Mutating a nanobody against a Panacea domain protein

The target was the antitoxin SocA-like Panacea domain-containing protein from Eubacteriales: MDIWTVADWFLKREAMDHSKLEGMVYLSYAWFYALHHQALFETPGFEALPTYIAEPRLFEKYKASGHKKLMFQGDVNVGKEMDAFLESVYRIYAPADGEALSSYLRQSAPYQKARARQGDFRIALKDMQAYYERQVQSDD

The starting binder was this nanobody, numbered sequentially along its chain: QVQLVESGGGLVQPGGRLRLSCAASGFNFKRKVLQWYRQSPGTERELVAAIRNFYKRADYGDSVKGRFTISRDNAKTTVYLEMNSLKPEDTATYYCSAATVVSDYWGRGTQVTVSS

A model of the two together, with the target as the first chain:
Amino acid sequence: MDIWTVADWFLKREAMDHSKLEGMVYLSYAWFYALHHQALFETPGFEALPTYIAEPRLFEKYKASGHKKLMFQGDVNVGKEMDAFLESVYRIYAPADGEALSSYLRQSAPYQKARARQGDFRIALKDMQAYYERQVQSDD
Amino acid sequence: QVQLVESGGGLVQPGGRLRLSCAASGFNFKRKVLQWYRQSPGTERELVAAIRNFYKRADYGDSVKGRFTISRDNAKTTVYLEMNSLKPEDTATYYCSAATVVSDYWGRGTQVTVSS
């Protein structure tokens, strides 16, 4: 699936600011890999910015919008299994606004490790994968 | 083993109040979204209230806003529902739920009956 379909899936359900959208896309990718050991979309480049996690393609597309809420009104068809997965992510996280979601994500090890590295704030995919796989394994 | 045990239900008159408790064990309580649902015979289960591990504001169903309050006590691994100004239409079995993206645990329910 491509990153734009994931983003539009959330924007069809709720108008949200850029930081919330970024957080929802990041969590979708992280949980999908933890559950299925498959990439939700290709070539993720998540970065630990000072206040939130951002993906460069999403950041570039929406940076001109500032703090305005983003929307999508077209059709998004991902199939029943993918729809059920994204619904589970949405149900858990969507009631938090962008600041609350970003604050939560800043407390996670992948973000903190990326912030600690000098000169490169990319979230290491291995750190993300280990963190969320542990969440799956320790859920019970 | 996972357990969610609701208590505090019963028969109450209209305008009355009740406090439901849900004692939890066997899972990482602090990581779960805690929820109350209710169901009357012949209806679908509906969300009453939810409180999250990372966000302080609670969510409420439209029909209970202003009358019900959800809270959680992480030290006691217990979630509560304070119910005020009860109406006959609040009559239902009330279920406690604990959920993440990967799990959805349910209690057996406690009956609340609001009747003259």

All structures and effects on binding described here were computed predictions, not measurements.

The first variant, with serine in place of the binder's Asp59, proline in place of Ala99 and arginine in place of Tyr105, was predicted to bind more loosely than the starting design, which remained the baseline. The original residues had only grazed the target: Asp59 at Pro95, Ala99 at Arg91 and Ile92, and Tyr105 at Asp139. The variant could not be placed reliably on the target, and no single mutation could be blamed.

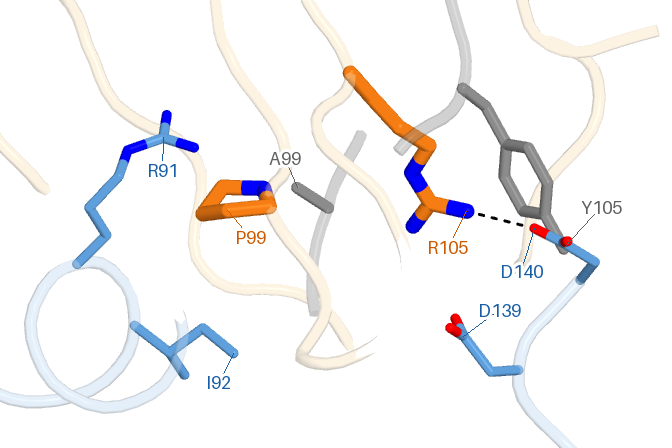
Proline in place of Ala99 and arginine in place of Tyr105 near target Arg91, Ile92 and Asp139, with old side chains gray, new ones orange and target residues blue. Dashes in these pictures mark polar contacts in a single prediction; the discussion ignores those that don't recur across predictions.

With valine in place of Phe54 in CDR2, the binder was predicted to bind about as strongly as before. Phenylalanine had rested against target Tyr93, Ala96 and Tyr104, whereas valine met Tyr104 and Gln107. Contacts shifted elsewhere too: binder Arg52 left target Pro95, while binder Leu47 and Ala50 settled against it. This rearrangement may have offset the smaller side chain. Phenylalanine stayed.

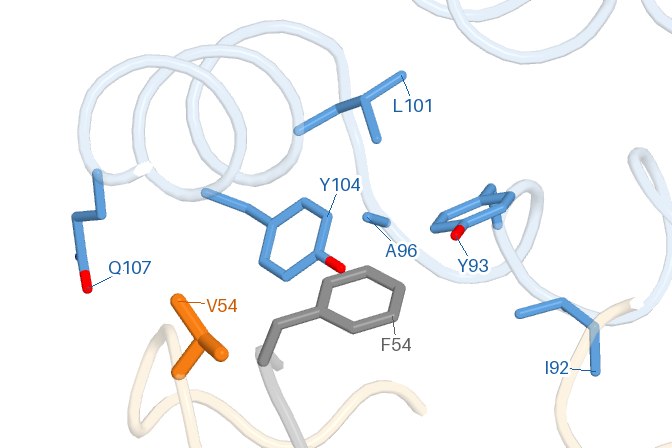
Valine in place of Phe54, beside target Tyr93, Ala96, Tyr104 and Gln107.

There was reason to expect weaker binding from leucine in place of Phe54, glycine in place of Ser103 and serine in place of Tyr105, and the set was dropped. It removed the ring lying against target Tyr93, Ala96 and Tyr104, along with the serine that hydrogen-bonded to target Asp139. Either loss could have mattered, but no dependable model of the complex emerged.

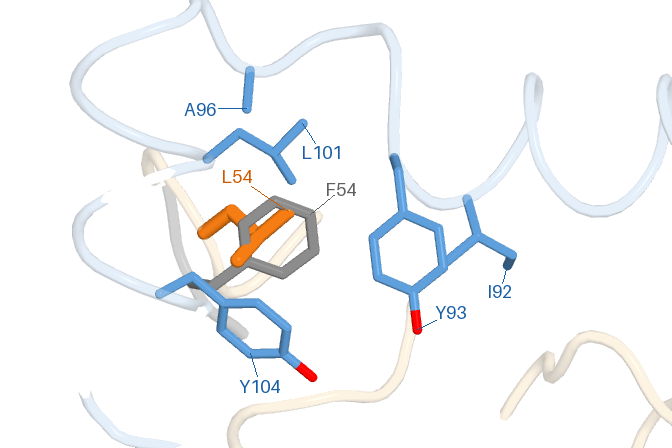
Leucine in place of Phe54, beside target Tyr93, Ala96 and Tyr104.

The variant with only proline in place of Tyr105 performed worse than the baseline in the prediction and was discarded. This CDR3 tyrosine had merely brushed target Asp139, so its contacts explained little. Proline restricts the backbone and lacks an amide hydrogen, which may have disturbed the loop, though there was no reliable structure to check.

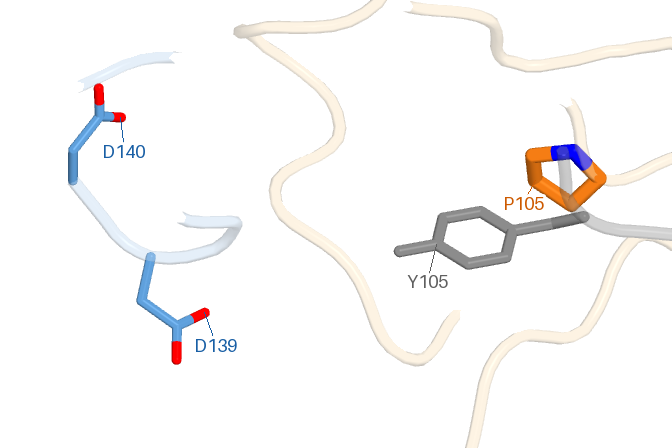
Proline in place of Tyr105, near target Asp139 and Asp140.

Introduced into CDR1, arginine in place of Asn28 left predicted binding about the same and was not kept. Asparagine had made no lasting contact, and arginine only skimmed target Ser138 and Asp140. Changes elsewhere may have balanced out: binder Asp104 gained a salt bridge to target Arg91, for example, while binder Arg31 lost its hydrogen bond to Ser138.

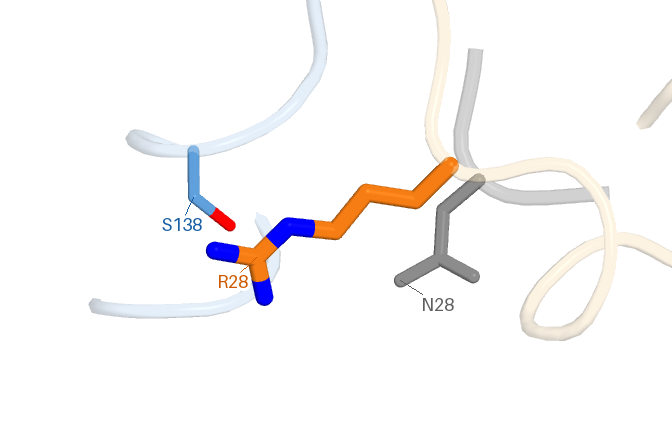
Arginine in place of Asn28, near target Ser138.

Serine in place of Val101 gave a binder predicted to be far looser than the baseline, so valine stayed. This CDR3 residue had nestled against target Trp31, Val89 and Ile92, a hydrophobic patch formed by helices. A small polar side chain would cover that surface poorly, which probably explains the loss and why no convincing bound arrangement was found.

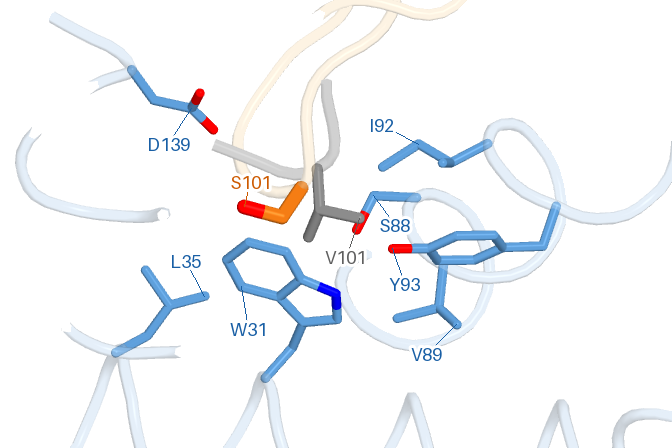
Serine in place of Val101, facing target Trp31, Val89 and Ile92.

With arginine in place of Lys32 in CDR1, the binder was predicted to bind far more strongly, and it became the baseline. Both residues formed a salt bridge with target Asp139, but the surroundings changed. Binder Asn28 gained backbone hydrogen bonding with Asp139 and binder Arg31 leaned on target Gln135, while binder Val102 and Ser103 let go of Asp139. Arginine's flat guanidinium group pairs well with a carboxylate and may have held this target loop closer to CDR1.

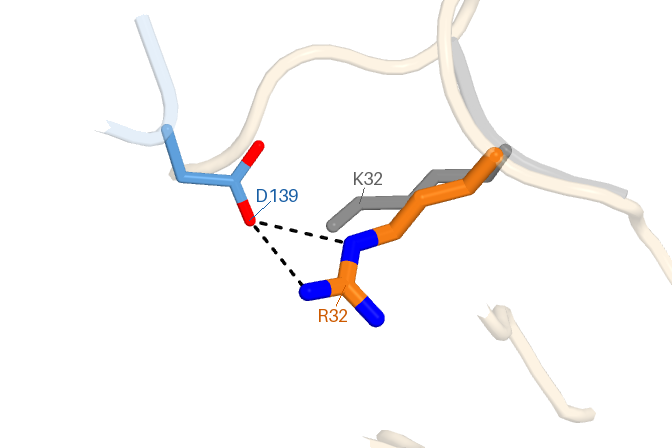
Arginine in place of Lys32, beside target Asp139.

Much weaker binding was expected from aspartate in place of Asn28, lysine in place of Arg52 and aspartate in place of Tyr55, and none was retained. Asn28 had bonded to target Asp139, Arg52 to the backbone of target Arg91 and Ile92, and Tyr55 had covered target Pro95, Ala96 and Ala100. The new complex was too uncertain to interpret. Charge repulsion near Asp139, lysine's poorer hydrogen bonding geometry and a charge against nonpolar residues were all plausible causes.

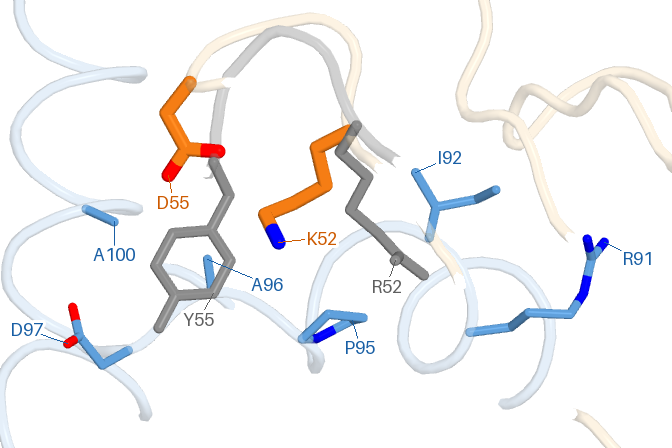
Lysine in place of Arg52 and aspartate in place of Tyr55, near target Arg91, Ile92, Pro95 and Ala96.

The variant with tryptophan in place of Phe54 outperformed the baseline in the prediction and replaced it. In the outgoing baseline, phenylalanine had touched target Tyr93 and Tyr104. Tryptophan kept those contacts and also reached Ala96 and Leu101, although binder Tyr55 slipped off target Pro95. The larger ring probably filled this hydrophobic site more completely.

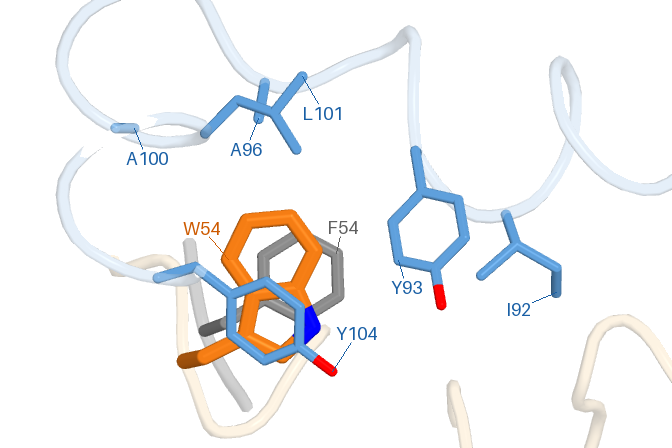
Tryptophan in place of Phe54, among target Tyr93, Ala96, Leu101 and Tyr104.

Built in together, lysine in place of Arg31, serine in place of Thr100 and alanine in place of Val102 roughly preserved predicted binding, and the baseline stood. Arg31 had engaged target Gln135, Ser138 and Asp139, whereas lysine just grazed Gln135. Alanine scarcely reached target Trp31, Leu35 and Val136, where valine had packed, and position 100 remained in faint contact. The lost interactions were apparently dispensable.

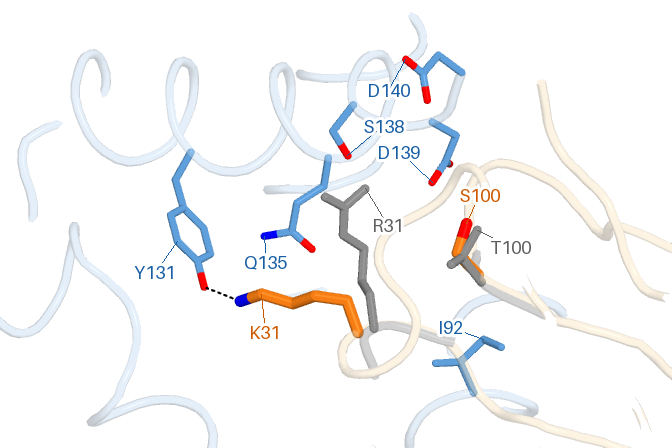
Lysine in place of Arg31 and serine in place of Thr100, near target Ile92, Gln135, Ser138 and Asp139.

Leucine in place of Ala99 in CDR3 yielded a binder modelled as looser than the baseline, and it was set aside. Leucine pressed against target Arg91 and Ile92, which alanine had hardly reached, while binder Arg31 lost a hydrogen bond to the backbone of target Ser138. These contacts did not clearly explain the decline, and added packing was evidently no guarantee of improvement.

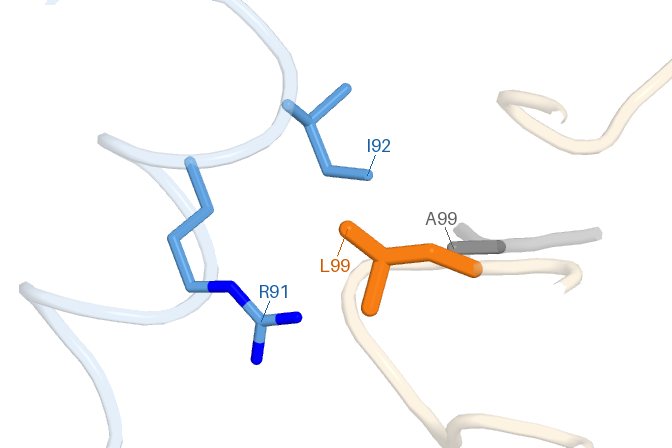
Leucine in place of Ala99, beside target Arg91 and Ile92.

With leucine in place of Ala99, serine in place of Thr100 and methionine in place of Val101, the binder was predicted to bind more strongly, and all three were carried forward. Leucine packed as before, and serine hydrogen-bonded to target Asp139. The long, flexible methionine kept target Trp31, Ser88, Val89 and Ile92, gave up Tyr93 and extended to Leu35 and Phe85. Since leucine alone had hurt, one or both of its companions presumably made the difference.

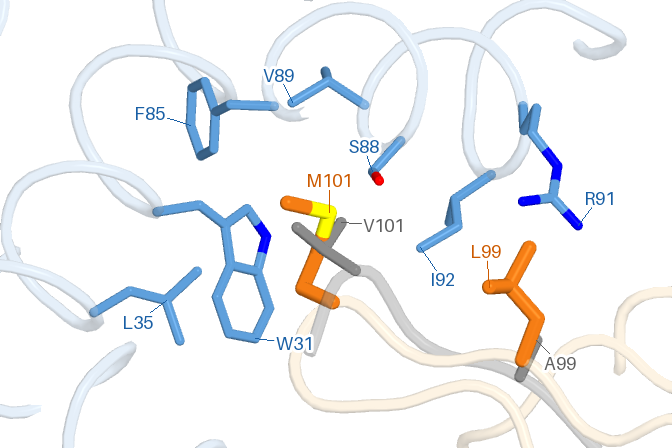
Methionine in place of Val101 and leucine in place of Ala99, among target Trp31, Leu35, Phe85, Arg91 and Ile92.

Lysine in place of Arg57 was expected to make binding neither stronger nor weaker, and arginine stayed. Neither side chain at this CDR2 position held a steady contact with the target, so exchanging one positive residue for another probably changed little.

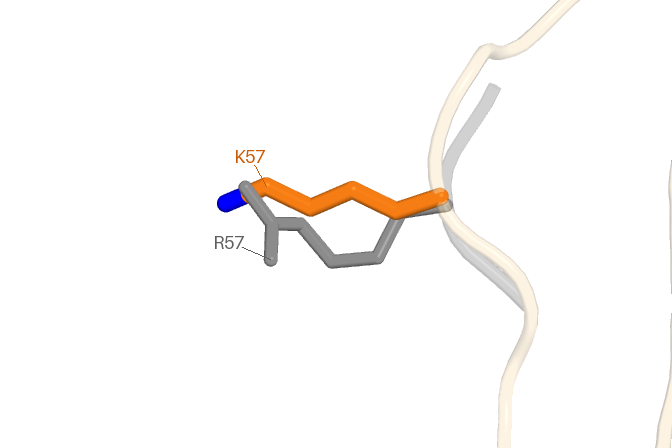
Lysine in place of Arg57, with no target residue close enough to draw.

The variant with histidine in place of Arg32 fared worse than the baseline in the prediction and was rejected. The salt bridge to target Asp139 dwindled to a glancing touch. Binder Asn28 and Ser100 also lost contacts with that residue, although Ser103 regained a hydrogen bond to it. Histidine, shorter and mostly uncharged at neutral pH, was probably a poorer partner for the carboxylate.

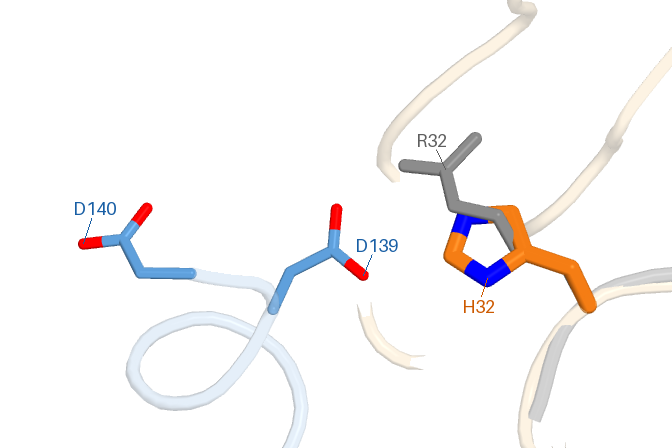
Histidine in place of Arg32, near target Asp139 and Asp140.

Introduced together, histidine in place of Tyr55, glutamate in place of Asp104 and lysine in place of Tyr105 tightened predicted binding and set a new baseline. Histidine kept target Ala96 but gave up Pro95 and Ala100. Glutamate maintained the salt bridge to target Arg91, and lysine brushed target Asp140, whereas Tyr105 had lacked steady contact. Glutamate's longer reach or lysine's charge near the acidic tail may have helped, but neither was tested alone.

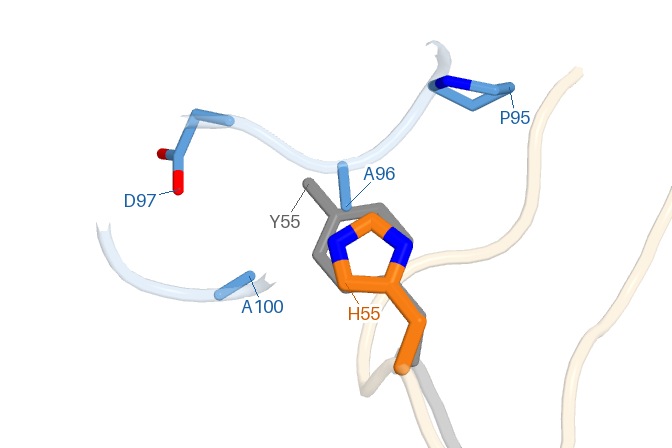
Histidine in place of Tyr55, near target Pro95, Ala96 and Ala100.

Serine in place of Arg32, isoleucine in place of Trp54 and aspartate in place of Glu104 produced a binder predicted to be far looser, leaving the baseline unchanged. Serine lost the salt bridge to target Asp139 and isoleucine fell short of target Leu101, while aspartate still paired with Arg91. Binder Val33, Tyr37 and Asp59 also lost contacts. Earlier single mutations pointed toward positions 32 and 54, though their shares could not be separated.

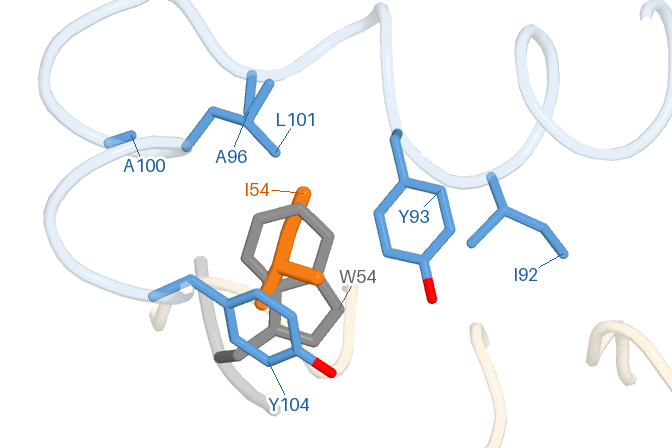
Isoleucine in place of Trp54, beside target Tyr93, Ala96, Leu101 and Tyr104.

The best design overall carried Arg32, Trp54, His55, Leu99, Ser100, Met101, Glu104 and Lys105. Its interface was confidently modelled, and it was predicted to bind far better than the start.

Its sequence was: QVQLVESGGGLVQPGGRLRLSCAASGFNFKRRVLQWYRQSPGTERELVAAIRNWHKRADYGDSVKGRFTISRDNAKTTVYLEMNSLKPEDTATYYCSALSMVSEKWGRGTQVTVSS

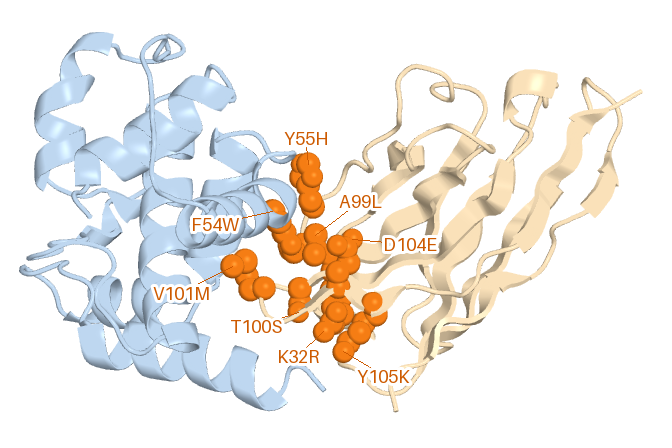
The whole final complex, with the target pale blue, the binder pale orange and side chains that differ from the start as orange spheres.

Taken together, the predictions favored a binder anchored at positions 32, 54 and 101. Position 32 did best with arginine facing target Asp139, ahead of lysine or histidine. Position 54 did best with tryptophan against target Tyr93, Ala96, Leu101 and Tyr104, although size was not the whole story, since valine had matched phenylalanine. Position 101 called for a hydrophobic side chain, valine or methionine, on the patch around target Trp31, Val89 and Ile92. In support, binder Asn28 bonded to the target's tail, Arg52 held the backbone of target Arg91 and Ile92, and an acidic residue at binder position 104 paired with Arg91.

The predictions disfavored serine at binder position 101, histidine at 32, proline at 105 and leucine introduced alone at 99. They also argued against combining aspartates at 28 and 55 with lysine at 52.